# Designing a Helical Minibinder for a Phosphatidylethanolamine-Binding Protein

A site that mixes charged and nonpolar side chains poses a chemical problem: a binder must cover the greasy patches while replacing the hydrogen bonds that polar groups would otherwise make with water. The phosphatidylethanolamine-binding protein from Actinomycetes presented such a site, with an acidic loop beside strands bearing arginines, histidines and hydrophobic residues.

Target sequence: MHARSSAFSGHTLIPDRYSYEGGNTSPPLEWSDVPAGTAELALLCEDPDAPGGTFTHWVVTGIPADVTAVEEGAAPKGSVEGRNGFGEQGWGGPRPPVGDEPHRYFFRVYAVDRPLGLGEDATADDLRAAVEGRVLAHGTLVGLFAR

Starting minibinder, 94 residues: MRIKEKFEELMKNITPGNADEMYNLLEETYDEAVKSESLKEIDELYHVARGLRKKARQFLKKLPNDKKLQRAKKNAFRVMVLTLKRIEEVEYAQ

Predicted starting complex, target first:
């Protein structure tokens, strides 16, 4: 699978309007080459460079297999948004310490072979546990952000 | 010597006078990132480049017009970006 955004190229800087303090708007994403036999897609955005360990910015589950994109500021059609690292549901944008070197923000889209059964209370840990052994393919987009 | 070990050795007593060593280590890091198929190794190479950029920025606060440090800082960011591209490529192949 491929994952990309129309708002920024992979391995480049994420625009400020998607950051927590800049506009806190979810970025547009799209993915291609979804395998046959996909029952559900899930999306996870996380920052492994955060001072307290990996920080979660977006948990999305229940994405129908025929949905291949999400527009800026929206959730994928038919999906459920879980809890992010700020304790909120949905997207919480990058907020690295001021003056830090850029942090990496990994957007991963997972195609799984059966429904995950996760709801609005799902965390990144719940998502990681639920996809274990069920991933048919995944796409990865990495962005950078600093403030 | 492995890139990580070279980085740790350089950082022990690093000064602004080490700008050329920083630049040269970044070139070695770039070349290794181009070849590596190990996500663990590429992650380590990212952190080497990030650490060298951070140090160059610290030195540039006191020496803002030092061209060697400016060059090392630019090269460090170039290497950071390459490692991200490599992560995307290696993860796609899995």
């Amino acid at each position: 699978m491929h994952a990309r955004s129309s708002a920024f190229s992979g391995h480049t800087l994420i625009p400020d309007r998607y950051s927590y303090e800049g506009g806190n708007t979810s970025p547009p994403l799209e993915w291609s080459d979804v395998p046959a036999g996909t029952a559900e897609l899930a999306l996870l955005c996380e920052d492994p460079d955060a001072p307290g360990g990996t920080f979660t910015h977006w948990v999305v589950t229940g994405i129908p297999a025929d949905v291949t994109a999400v527009e800026e500021g929206a959730a994928p059609k038919g999906s459920v948004e879980g809890r992010n690292g700020f304790g909120e549901q949905g997207w919480g944008g990058p907020r690295p310490p001021v003056g830090d070197e850029p942090h990496r923000y990994f957007f991963r889209v997972y195609a799984v072979d059966r429904p995950l059964g996760l709801g609005e209370d799902a965390t990144a840990d719940d998502l990681r546990a639920a996809v274990e052994g069920r991933v048919l393919a995944h796409g990865t987009l990495v962005g950078l952000f600093a403030r | 010597m492995r890139i990580k070990e070279k980085f740790e050795e350089l950082m022990k007593n690093i000064t602004p006078g080490n700008a050329d060593e920083m630049y040269n280590l970044l070139e070695e890091t770039y070349d290794e990132a181009v070849k590596s198929e190990s996500l663990k190794e590429i992650d380590e190479l990212y952190h080497v480049a990030r650490g060298l950029r951070k140090k160059a920025r610290q030195f540039l606060k006191k020496l803002p017009n030092d061209k060697k440090l400016q060059r090392a800082k630019k090269n460090a960011f170039r290497v950071m970006v390459l490692t991200l591209k490599r992560i995307e490529e290696v993860e796609y192949a899995q």

All structures and binding effects described here were computed, not measured.

In the starting model, binder helix 3 faced the target's G99–P102 loop and the strand residue R104. Helix 4 lay across the target's strands and reached its H11 loop and N-terminus. Each trial made one or more substitutions in the best design so far.

## The acidic loop and the neighboring strands

Trial 1 introduced R53→H/K54→W/I87→S, and predicted affinity fell far below that of the starting design. Binder R53 had formed a salt bridge with target E101, K54 had rested against the same glutamate, and I87 had covered target F106. The variant could not be placed reliably, so its contacts were unknown. Removing positive charge near an acid and taking hydrophobic cover from an aromatic ring were both plausible costs.

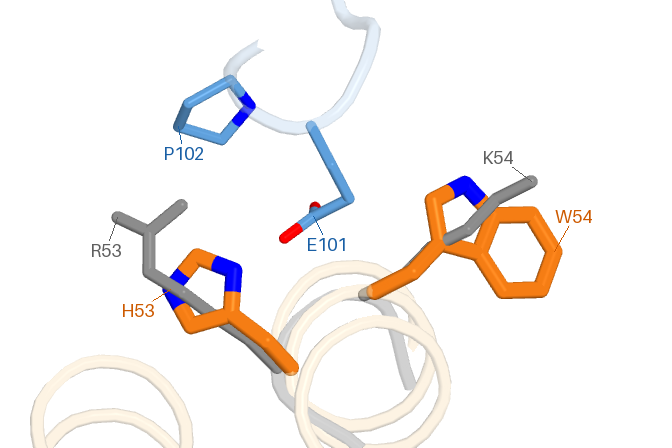
Binder R53→H/K54→W near target E101 and P102, with old side chains gray, new ones orange and target residues blue. These views use one predicted model apiece and draw its polar contacts as dashes; the discussion ignores those that don't recur across predictions.

For trial 2, H47→R/L84→M/Y92→V, the computed result was weaker binding. Binder H47 had hydrogen-bonded to target R104; arginine reached target D49 for a salt bridge but brought its positive charge close to R104. Binder M84 kept leucine's contacts with target H11, R104, V142 and L144. Binder V92 still touched target H2 but lacked tyrosine's hydrogen bond to it and its contact with target M1. Elsewhere, binder R50 exchanged its hydrogen bonds to the loop backbone for a salt bridge with target D100, and binder M80 left target P102. The new ion pairs apparently did not repay the repulsion and lost contacts.

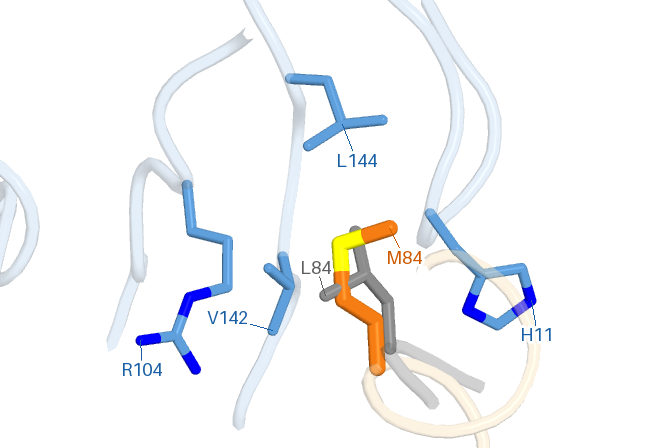
Binder L84→M among target H11, R104, V142 and L144.

## Along the face of helix 4

In trial 3, E91→L left the design a far weaker predicted binder. Binder E91 had made a salt bridge with target R108 and hydrogen bonds with target H138 and T140. Leucine preserved only the packing against T140, although binder R50 gained a salt bridge with target D100. Because the substitution stood alone, it suggested that this polar patch rewarded a carboxylate, which can both pair with a charge and accept hydrogen bonds.

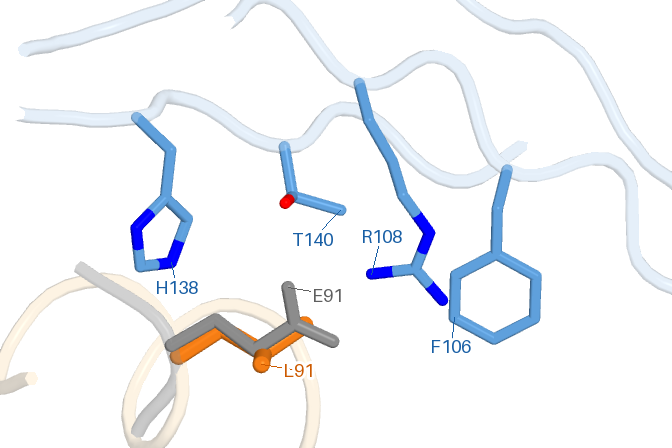
Binder E91→L beside target F106, R108, H138 and T140.

With V81→K included, the binder of trial 4 was predicted to track the best design so far closely. Binder V81 had packed against target H11, whereas lysine only grazed target H11 and L144. The valine contact therefore seemed dispensable, but lysine offered no clear gain and was not kept.

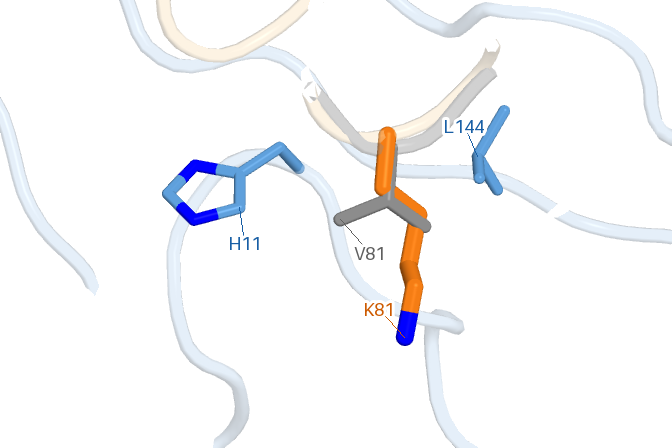
Binder V81→K near target H11 and L144.

## Where both helices meet the target

After D43→W/R50→H/E88→H in trial 5, predicted affinity was greatly diminished. Binder D43 had paired with target R104, and binder R50 had hydrogen-bonded to the backbone of target E101 and P102. Binder E88 had bonded to the side chain of target H11 and the backbone of H11 and V142. No dependable arrangement emerged for the variant. Backbone hydrogen bonds demand a particular reach and angle, which histidine may have failed to supply, though the lost aspartate could equally have been responsible.

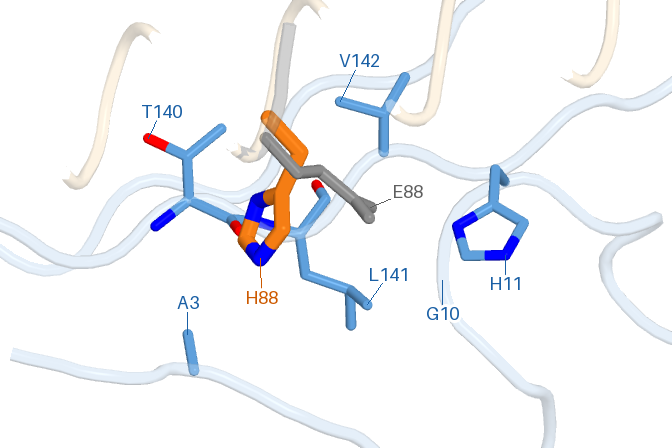
Binder E88→H near target G10, H11, L141 and V142, with the variant superimposed on the earlier design's pose.

Computation for trial 6, K54→E/F77→K/I87→V, gave much weaker binding. Binder K54, F77 and I87 had lain against target E101, L144 and F106, respectively, and the new complex was too uncertain to interpret. Each substitution carried a possible penalty: glutamate put an acid near an acid, lysine put a charge beside a leucine, and valine shortened the reach toward a phenylalanine.

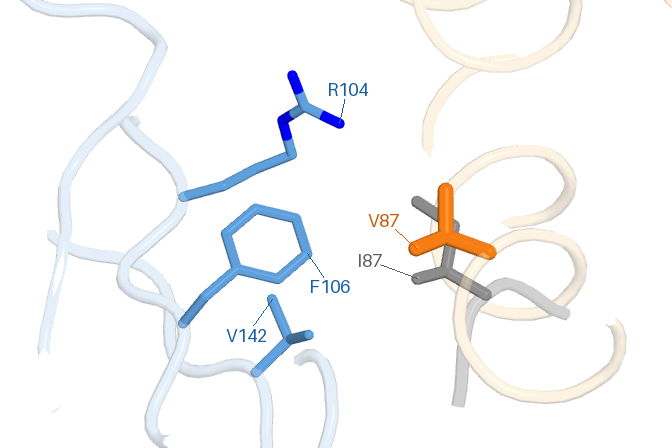
Binder I87→V beside target R104, F106 and V142.

F77→W, in trial 7, left the design an about equally good binder by prediction. Tryptophan retained phenylalanine's contact with target L144 and extended to target P102, while binder M80 lost its own contact with that proline. The larger ring seemed to redistribute packing more than add to it, and it was not carried forward.

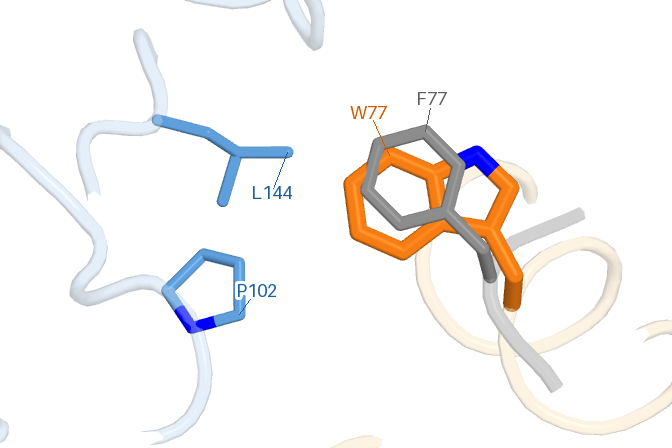
Binder F77→W near target P102 and L144.

Carrying Y46→H/H47→E/R57→L, the binder of trial 8 was expected to underperform the best design so far by a wide margin. Binder Y46 had hydrogen-bonded to the backbone of target P102 and leaned on target R104, the partner of binder H47. Binder R57 had engaged the target's G99 backbone and E101 carboxylate. The variant found no trustworthy placement. Glutamate might in principle have suited R104, but any such benefit was apparently outweighed, perhaps because leucine could reproduce none of arginine's polar interactions.

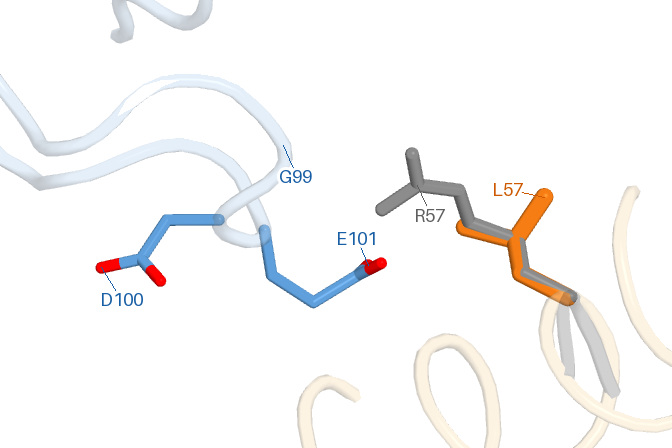
Binder R57→L near target G99, D100 and E101, with the variant overlaid on the earlier design's pose.

Trial 9 made R50→K/R53→Y/M80→W, and modelled affinity dropped steeply. Binder R50 and R53 had held the target loop through backbone hydrogen bonds and a salt bridge to E101, while binder M80 had touched target P102. The new contacts could not be assigned with confidence. Lysine keeps arginine's charge but lacks its broad array of hydrogen-bond donors, and the added rings may have crowded the loop; the trial did not separate these possibilities.

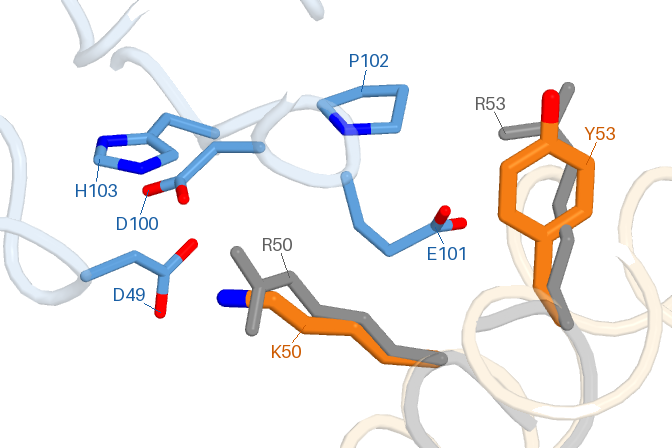
Binder R50→K/R53→Y near target D49 and D100–H103, with the variant placed on the earlier design's pose.

For H47→T/R53→G/Y92→F in trial 10, computed binding was much weaker. The original binder residues had supplied, in order, a hydrogen bond to target R104, a salt bridge to target E101 and a hydrogen bond to target H2. How the variant would sit remained unresolved. Besides removing a charge, glycine may have destabilized helix 3, as may the β-branched threonine. The starting design remained the best design so far.

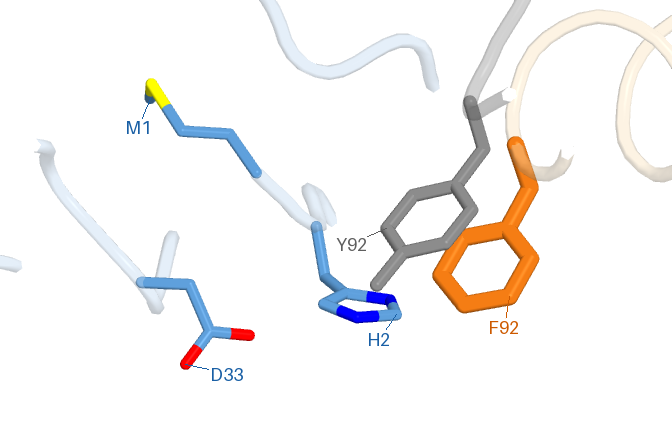
Binder Y92→F near target M1, H2 and D33.

## The surface around target H11

In trial 11, L84→A left the design a stronger predicted binder. Binder L84 had touched target H11, R104, V142 and L144, and alanine kept only H11 and V142. However, binder E88 gained packing against target H11 and L141, and binder R50 gained a salt bridge with target D100. A small side chain may have let helix 4 settle more snugly, a reading consistent with the bulky methionine of trial 2, which brought no such gain at E88. The D100 bridge was a poorer explanation, since it had also appeared in weaker variants. L84→A was carried forward.

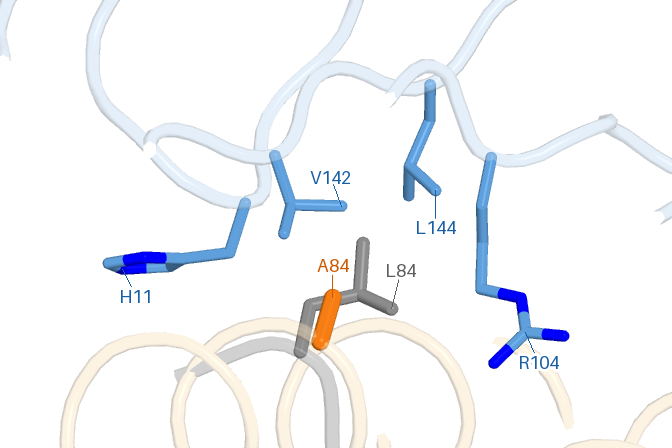
Binder L84→A among target H11, R104, V142 and L144.

With V81→N added in trial 12, the binder was predicted to underperform the new best design so far. Valine's packing against target H11 gave way to marginal contact with target H11 and L144, and binder E88 lost its newly acquired packing against H11. Lysine had surrendered the same valine contact without penalty, albeit before L84→A. The cost thus more likely came from the disturbance at E88 or from asparagine's poor helix propensity.

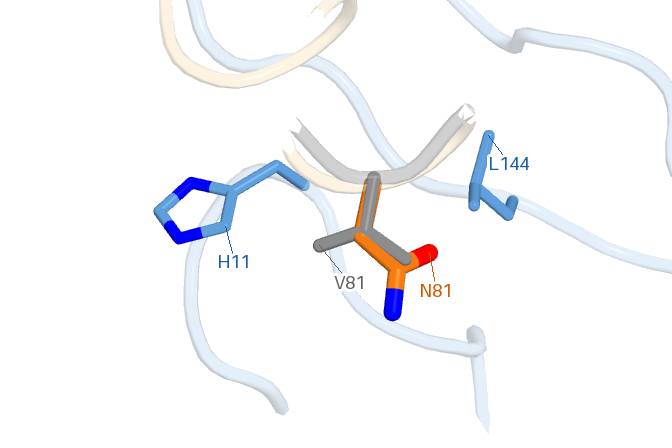
Binder V81→N near target H11 and L144.

## Target E101 and the rim of the site

Trial 13 tested R53→Y alone, and predicted affinity diminished. Tyrosine lay against target E101 and P102 but could not replace arginine's salt bridge to E101, and binder F77 lost contact with target L144. Aromatic packing appeared a poor exchange for charge pairing, in agreement with the earlier combinations that had removed R53.

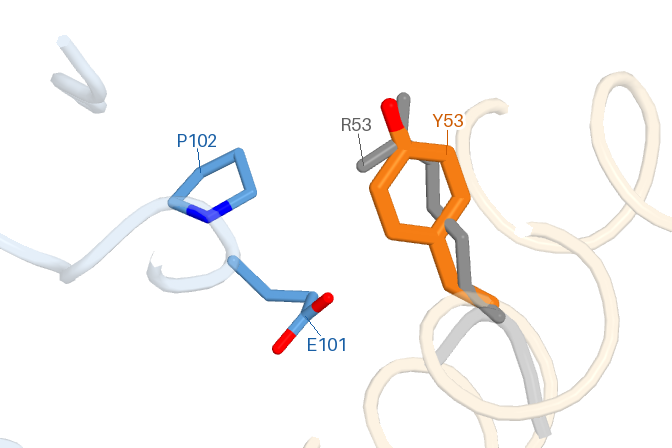
Binder R53→Y beside target E101 and P102.

The computed effect of R57→D, in trial 14, was weaker binding. Arginine's hydrogen bond to the target's G99 backbone and its salt bridge with target E101 disappeared, and aspartate placed a negative charge near that glutamate. Attraction had probably turned into repulsion, and the substitution was discarded.

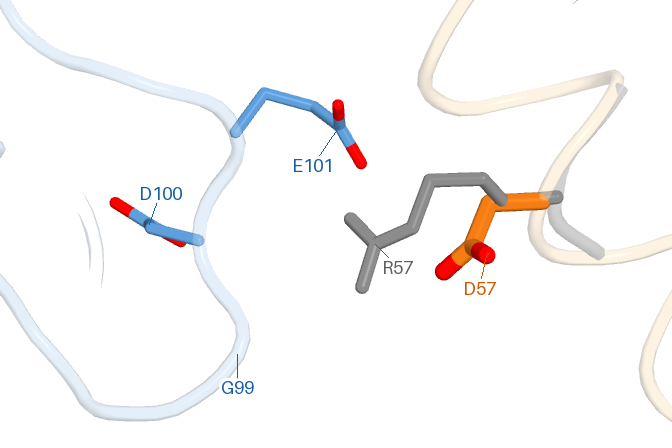
Binder R57→D near target G99, D100 and E101.

In trial 15, Y46→F/V81→R/Y92→A made the design a stronger predicted binder than the best design so far. Binder F46 stayed against target R104 but lacked the hydroxyl that had bonded to the target's P102 backbone. Binder R81 merely brushed target H11 and L144, where valine had packed against H11. Binder A92 gave up tyrosine's hydrogen bond to target H2 and scarcely reached M1 or H2. Meanwhile, binder R50 gained a hydrogen bond to target H103. That bond may have helped, but the contacts did not fully explain the improvement, and no single substitution could be credited. All three were kept.

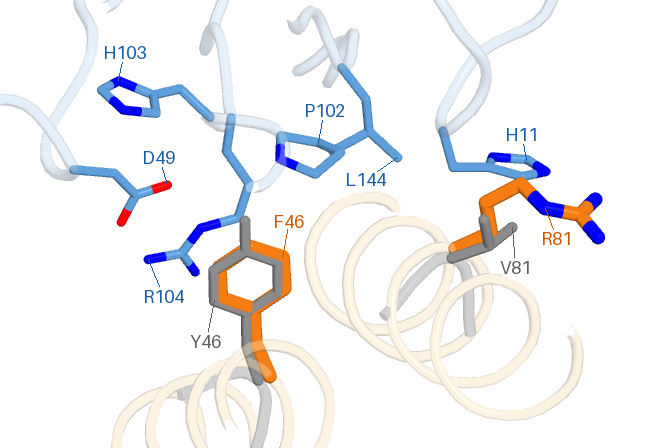
Binder Y46→F/V81→R with target H11, D49, P102, H103, R104 and L144.

## The whole interface

The best design overall carried Y46→F/V81→R/L84→A/Y92→A. It was predicted to bind far better than the starting design, and its interface was modelled with confidence.

Final sequence: MRIKEKFEELMKNITPGNADEMYNLLEETYDEAVKSESLKEIDELFHVARGLRKKARQFLKKLPNDKKLQRAKKNAFRVMRLTAKRIEEVEAAQ

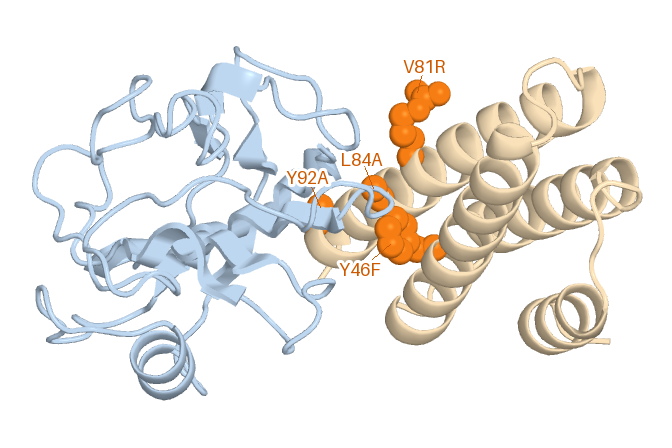
The final complex, with the target pale blue, the binder pale orange and side chains that differ from the start shown as orange spheres.

On helix 3, the predictions favored positive, hydrogen-bonding side chains facing the target's acidic loop: R53 and R57 for the charge of E101, and R50 for the backbone and nearby H103. Target R104 was met by binder D43, H47 and an aromatic ring at position 46. On helix 4, they favored glutamate at 91 for target R108, H138 and T140, glutamate at 88 for target H11 and V142, and a small alanine at 84. Binder F77, M80 and I87 supplied nonpolar cover for target L144, P102 and F106. Single substitutions supported the choices at positions 53, 57, 84 and 91, while the others rested mainly on modelled contacts and combined changes.

The predictions tolerated a larger aromatic ring at binder position 77, a long basic residue at 81 and, in combination, alanine at 92. They argued against a nonpolar replacement at 91, an acid at 57, asparagine at 81, and trading the charge at 53 for extra packing.